# A nanobody interface on 5-carboxymethyl-2-hydroxymuconate Delta-isomerase

The starting design is a nanobody (VHH) that rests all three CDR loops on a helical face of 5-carboxymethyl-2-hydroxymuconate Delta-isomerase from Pseudomonadota. All structures and binding outcomes here are computed, with no experiment behind them.

Target sequence: MPHLTLEFSDNILEKENLSVLFQQCHELLAQTLPTQISGCKSRALEYKNFYIGDGGTMNAFVHADLKVLPGRPEDLLINAGENIMEILKSHFTESRSKLQLQITLEISALEKTYFKFAG

Starting binder: DVQLVESGGGLVQPGGSLRLSCAASGDITRFLVMGWYRQAPGKQRELVATINRAGTTNYADSVKGRFTISRDNAKNTVYLQMNSLRPEDTAVYYCNAFLVAPLPPAKHYWGQGTLVTVSS

Co-folded model of the target and the binder:
Amino acid sequence: MPHLTLEFSDNILEKENLSVLFQQCHELLAQTLPTQISGCKSRALEYKNFYIGDGGTMNAFVHADLKVLPGRPEDLLINAGENIMEILKSHFTESRSKLQLQITLEISALEKTYFKFAG
Amino acid sequence: DVQLVESGGGLVQPGGSLRLSCAASGDITRFLVMGWYRQAPGKQRELVATINRAGTTNYADSVKGRFTISRDNAKNTVYLQMNSLRPEDTAVYYCNAFLVAPLPPAKHYWGQGTLVTVSS
Repeated sequence: MPHLTLEFSDNILEKENLSVLFQQCHELLAQTLPTQISGCKSRALEYKNFYIGDGGTMNAFVHADLKVLPGRPEDLLINAGENIMEILKSHFTESRSKLQLQITLEISALEKTYFKFAG
Repeated sequence: DVQLVESGGGLVQPGGSLRLSCAASGDITRFLVMGWYRQAPGKQRELVATINRAGTTNYADSVKGRFTISRDNAKNTVYLQMNSLRPEDTAVYYCNAFLVAPLPPAKHYWGQGTLVTVSS
């Protein structure tokens, strides 16, 4: 049950096609992890109020947080992280060229106490 | 558009080896992930092995330790070395490539498949 959260400063340029970014992430997560696309859920948070490093106006961030079911082998998580990082780098090409963009990704396990309903 | 052509399939005895090749008509470094899938009669297509742009590999549990995926960027070719073959490895093997694009849709390219039969 992967949950992907994307957070970014509002000076990021590529905001209109986030569904394309998420679709690509879901396809590769289903390919890399024992999961189905139907179990992948993604959302984005845009921050109007932000301060990065020294406060330079060209500073920008994109942070991805991926939560997966516990017990996944570390080599699968590394593979997933490499694939998602490449998707992020590709999607934010214009922001990478025009801003001082830092892209980060963290992968962690969902809690053991986890509830789901599908109906 | 890129075409993927598999070769190297055939009939082999249990315990034998085969090397599958997937030749691309274009530059394979543009793909984020390439890999091999297989489909046995009456079964769904299943993932066998992948290799990403960084060279990181992933394998289905059923083939770990027996199969090795590799790539040769100069030849635009991905390989699957299959050792210690078993009858349950009998399937049509398909090459797959995943292209990441900034505009939709993300695109999978598929080869036509090559048959591997493992039988006495």

Numbering runs sequentially along each chain, without an antibody scheme, and residues are the binder's unless marked as the target's. In CDR1, L32 and V33 cover target L28. In CDR2, N52 and T56 hydrogen-bond around target E82, and R53 forms a salt bridge with target E86. CDR3 lies across target Q24, E27, L28 and I87, while framework Y37 hydrogen-bonds to target Q31.

Each variant is built on the best design so far, called the template.

## CDR1, CDR2 and the neighbouring part of CDR3

L32->I changes a residue that lies against target L28, N83, E86 and I87. Swapped into the template, it greatly boosts predicted binding and is carried forward. I32 keeps these contacts except target N83, and V100 leaves target I87. The beta-branched shape may fit better, though the contacts alone do not explain the gain.

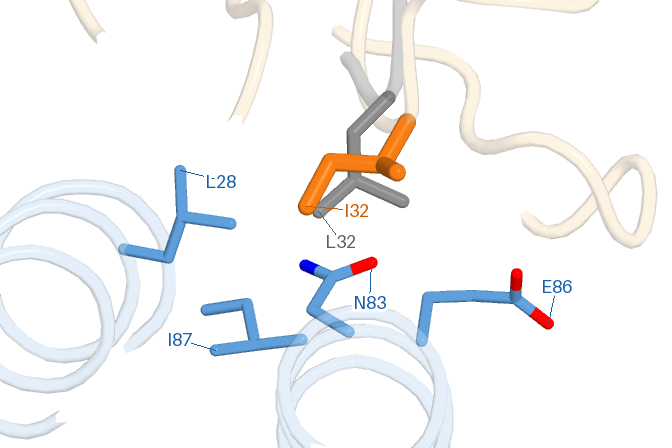
L32->I, with the old side chain in gray, the new one in orange, and target L28, N83, E86 and I87 in blue. Here and below, any dashes link polar atoms that lie close in one sampled model; a bond that most other predictions lack is treated as absent in the text.

A54->L comes with A101->P. A54 grazes target E82, and A101 makes backbone hydrogen bonds with target Q24 and S90. Modelled in complex, this variant seems a weaker binder. L54 settles against target E82, while P101 has no lasting contact. Proline lacks an amide hydrogen and restricts the backbone, a plausible cost, although neither mutation is isolated.

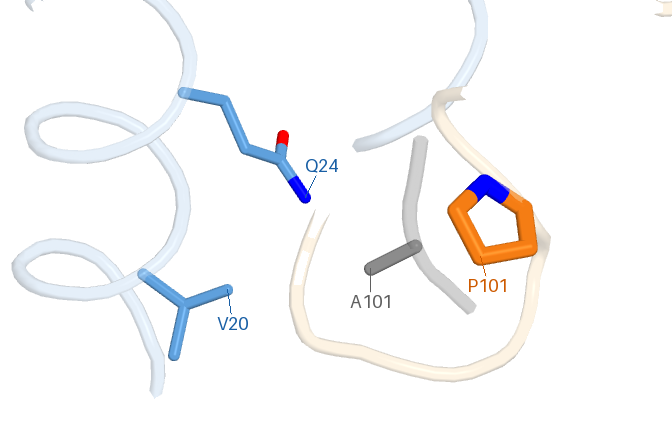
A101->P beside target V20 and Q24.

I32->L and A101->L alter the contact with target L28, E86 and I87 and the residue bonded to target Q24 and S90, respectively. Versus the template, the variant is predicted to be much the weaker binder. L32 regains target N83, and L101 keeps only the bond to target Q24. Undoing the first mutation could account for the drop, leaving the effect of L101 uncertain.

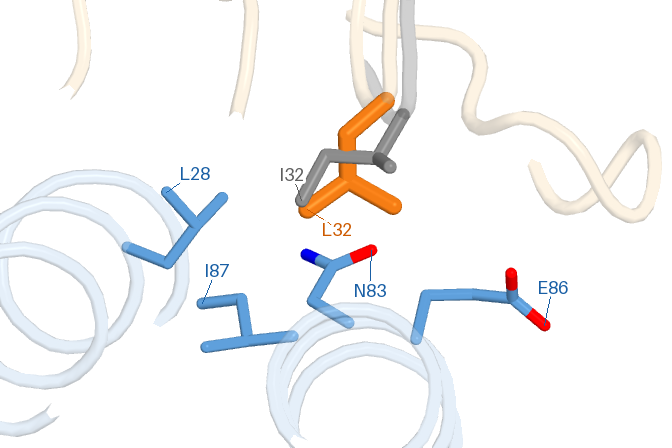
I32->L among target L28, N83, E86 and I87.

A54->G removes a methyl group that only brushes target E82. The variant is expected to lose affinity. G54 makes no stable contact, and since so little packing disappears, extra flexibility in CDR2 may be the cause.

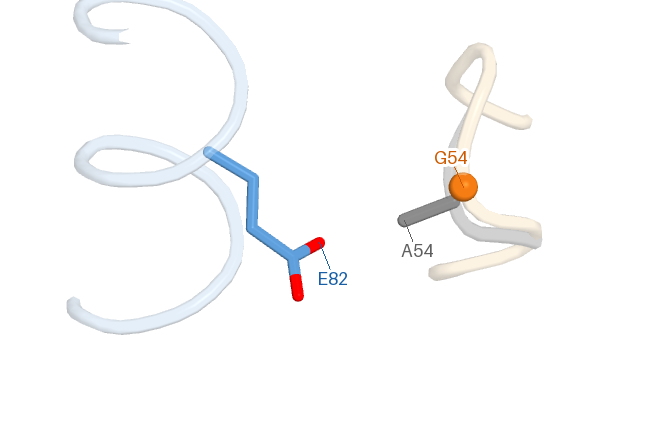
A54->G next to target E82.

V33->N puts an amide where valine rests on target L28. In the template, this change severely impairs predicted binding. N33 hydrogen-bonds to target N79 and touches target N83, while N52 loses its own bond to target N79. The amide probably sacrifices hydrophobic packing only to compete with CDR2.

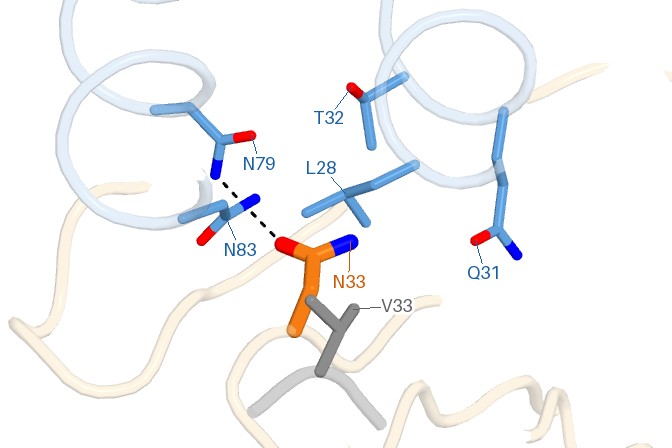
V33->N with target L28, Q31, T32, N79 and N83.

## CDR3 and target E27, L28 and Q31

F98->Y is paired with P102->I. F98 sits on target Q24, E27 and L28, whereas P102 has no regular partner. The modelled variant appears to be a far weaker binder, and it cannot be placed reliably on the target. The added hydroxyl may fit poorly, or the loop may need its proline.

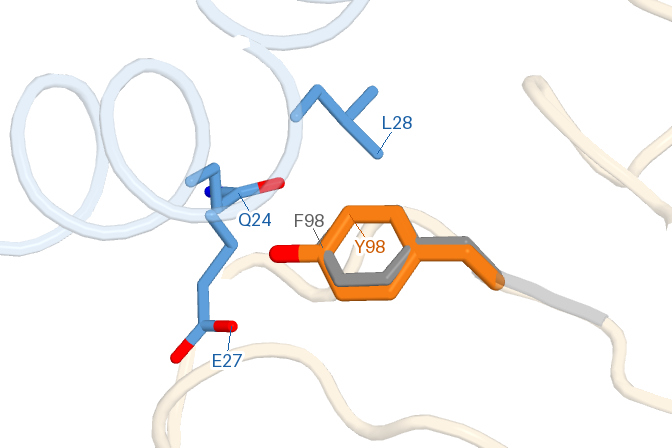
F98->Y laid onto the template's pose, with target Q24, E27 and L28.

P104->E and H108->N replace a proline without stable contacts and a histidine that skims target E27, L28 and Q31. Against the template, this variant is predicted to be the stronger binder, and both mutations are kept. E104 makes a backbone hydrogen bond with target Q24, and N108 bonds to target Q31. F98, V100 and L103 gain contacts as I32 and V33 lose some. CDR3 seems to seat better, through either mutation or both.

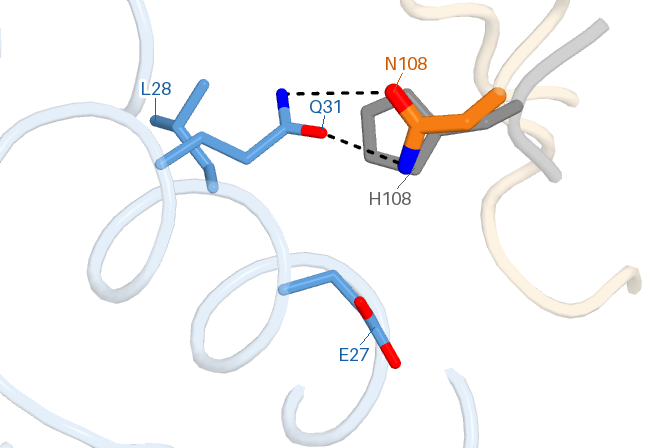
H108->N near target E27, L28 and Q31.

N96->L changes a residue in marginal contact with target Q31. The variant loses computed affinity. L96 still hardly reaches target Q31, which loses its bond to N108 and its packing with F98, though its backbone gains a bond to Y37. Leucine probably unsettles this polar cluster.

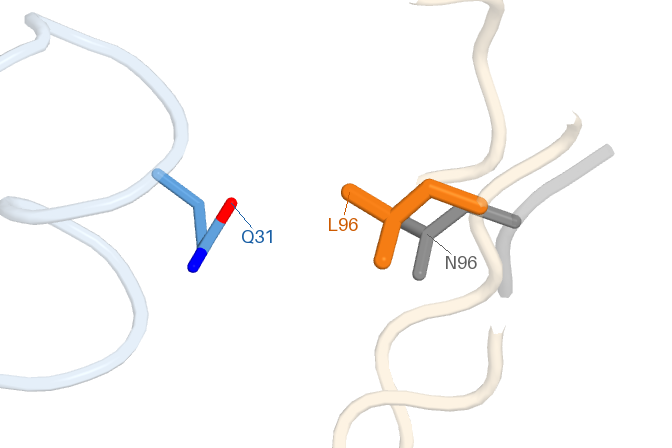
N96->L beside target Q31.

## Around target N83 and E86

I32->R comes with N108->L. I32 now rests on target N83 and E86, and N108 hydrogen-bonds to target Q31. Introduced into the template, the pair sharply impairs predicted binding, leaving no trustworthy pose. Arginine may be too long for its site, and the leucine side chain cannot hydrogen-bond, but their effects cannot be separated.

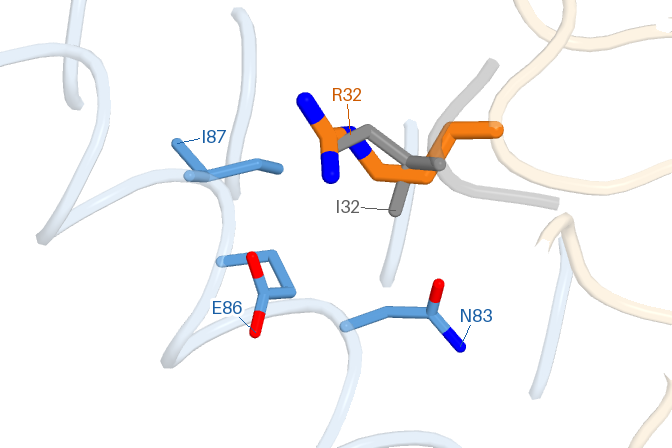
I32->R with target N83, E86 and I87.

I32->V and F98->I shrink the side chains lying on target N83 and E86 and on target E27, L28 and Q31, respectively. In the modelled complex, the variant looks like a weaker binder. V32 trades target E86 for target L28, and I98 loses target E27. The smaller residues may fill the interface less well, despite new packing by V33.

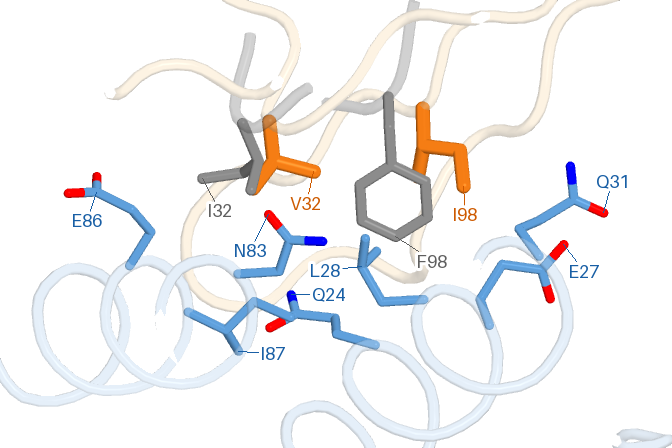
F98->I and I32->V with target Q24, E27, L28, Q31, N83, E86 and I87.

N52->I replaces a residue hydrogen-bonded to target N79, E82 and N83. Compared with the template, the variant is predicted to bind far more weakly. I52 merely leans on target E86. The R53 salt bridge and the bond from T56 to target E82 also vanish, suggesting that N52 organizes the polar contacts of CDR2.

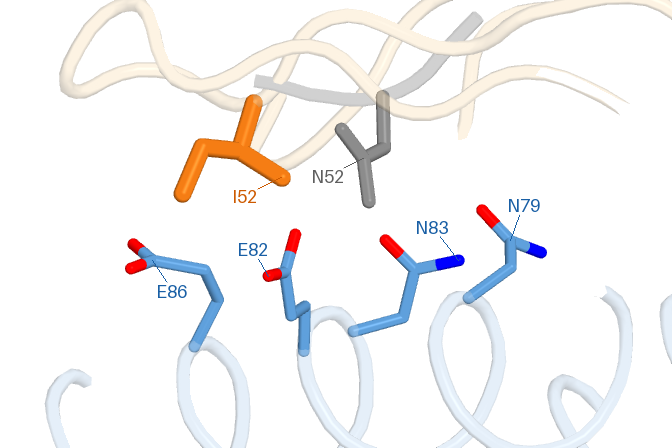
N52->I among target N79, E82, N83 and E86.

## The CDR3 tip and its flanks

P102->R accompanies L103->F. P102 lightly touches target S90 and T93, and L103 lies against target N17. The variant keeps roughly the same predicted affinity, so the template stands. R102 forms a salt bridge with target E14 and bonds to the backbone of target S90 and H91, while F103 meets target E14, N17 and H91. The cost of desolvating and ordering these side chains may cancel the added contacts.

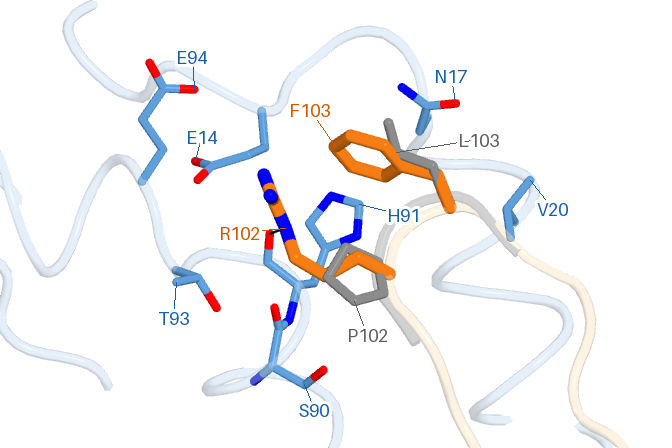
P102->R and L103->F with target residues including E14, N17, S90, H91 and T93.

I32->Y and P105->S change the residue on target N83 and E86 and a proline that grazes target V20, Q23 and Q24. Placed in the template, they greatly impair computed binding, and no dependable pose emerges. Tyrosine may crowd the interface, serine may loosen CDR3, or both.

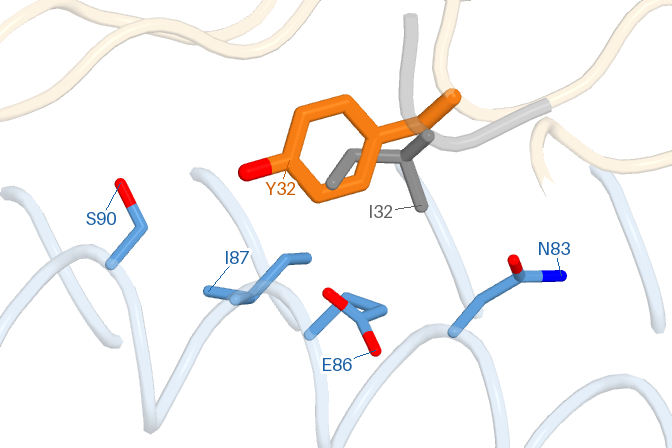
I32->Y near target N83, E86, I87 and S90.

L103->Q comes with A106->S. L103 touches target N17, while A106 rests on target Q24 and E27 and makes a backbone hydrogen bond with target Q23. Modelled with the target, the variant is seemingly a stronger binder, and it becomes the template. Q103 adds a hydrogen bond to target N17, and S106 adds one to target Q23. Matching these amides with polar partners likely helps, though neither mutation is tested alone.

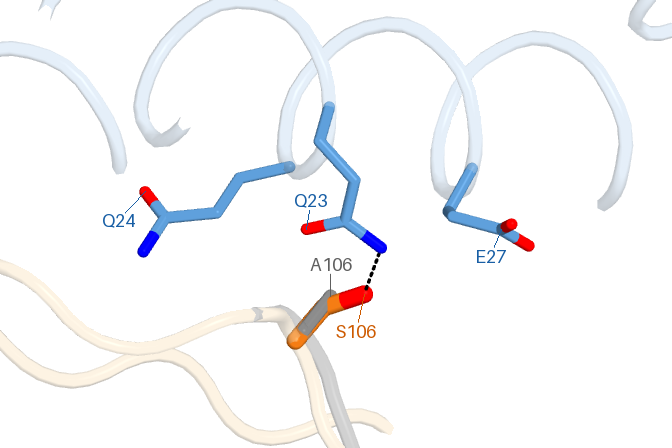
A106->S beside target Q23, Q24 and E27.

V100->D is combined with P105->L. V100 contacts target Q24 and I87, and P105 brushes target V20, Q23 and Q24. Versus the template, this is expected to be a far weaker binder, and its placement is unresolved. Burying a carboxylate against target I87 is probably costly, though losing the proline may also matter.

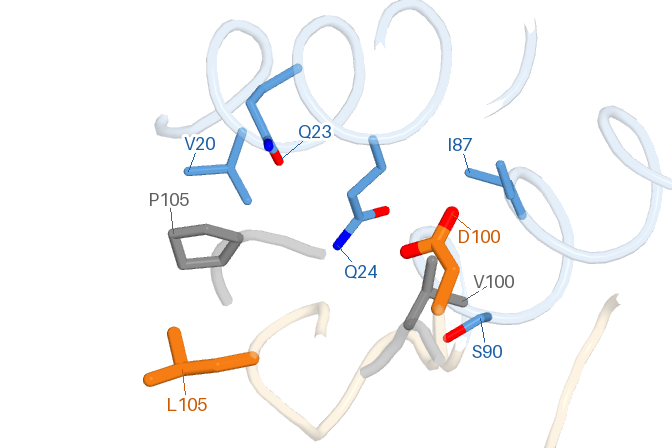
V100->D and P105->L laid onto the template's pose, with target V20, Q23, Q24, I87 and S90.

N96->L and P105->Q replace an asparagine now hydrogen-bonded to target Q31 and the same lightly engaged proline. The variant suffers a large loss of predicted affinity. L96 lies against target Q31, Q105 meets target Q23, and N108 again loses its hydrogen bond. The earlier single mutation implicates L96, while Q105 may add loop flexibility.

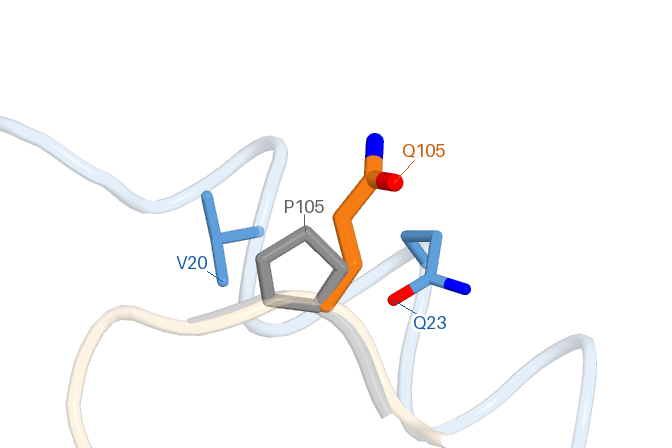
P105->Q next to target V20 and Q23.

S106->H is paired with N108->T. S106 bonds to target Q23 and touches target Q24, while N108 bonds to target Q31. Swapped into the template, the pair heavily impairs modelled binding. H106 keeps a hydrogen bond to target Q23 but loses the backbone one, and neither T108 nor N96 bonds to target Q31. Histidine may be too bulky, or threonine too short.

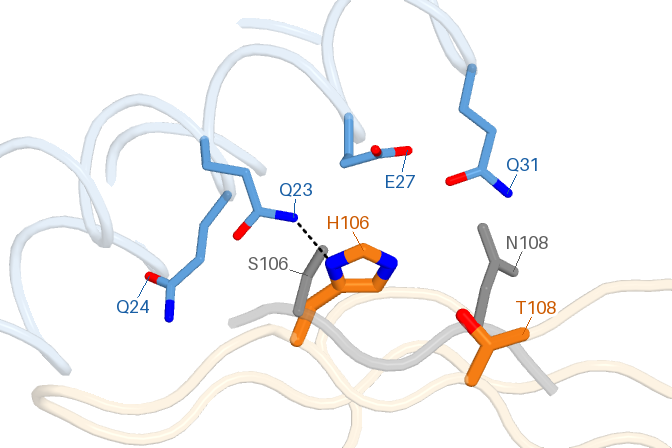
S106->H and N108->T with target Q23, Q24, E27 and Q31.

## The whole interface

The best design carries L32->I, L103->Q, P104->E, A106->S and H108->N. It is predicted to bind far better than the start, with a confidently modelled interface.

Final binder: DVQLVESGGGLVQPGGSLRLSCAASGDITRFIVMGWYRQAPGKQRELVATINRAGTTNYADSVKGRFTISRDNAKNTVYLQMNSLRPEDTAVYYCNAFLVAPQEPSKNYWGQGTLVTVSS

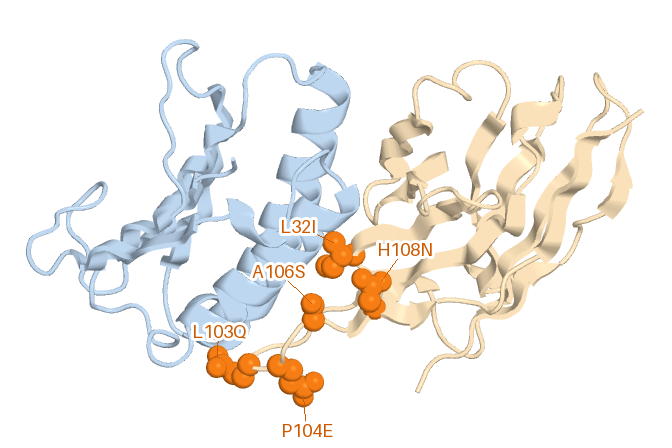
The final complex, with the target in pale blue, the binder in pale orange, and side chains that differ from the start as orange spheres.

The predictions favor a hydrophobic centre of I32, V33, F98 and V100 around target L28 and I87. Isoleucine is strongly preferred to leucine at position 32, and valine to asparagine at 33. Support for F98 and V100 comes from paired mutations and is less direct.

Around that centre, they favor polar partners: N52 for target N79, E82 and N83, backed by T56 and the R53 salt bridge, and Y37, N96 and N108 for target Q31. Along CDR3, the favored combination has Q103 facing target N17, a small S106 at target Q23, and backbone bonds from A101 and E104 to target Q24.

The models argue against hydrophobic replacements for N52 or N96, and against glycine at 54. Paired mutations also caution against large residues at 32, charge at 100, proline at 101 and replacing P105 or N108. Extra contacts alone do not ensure better predicted binding, especially when they displace existing hydrogen bonds.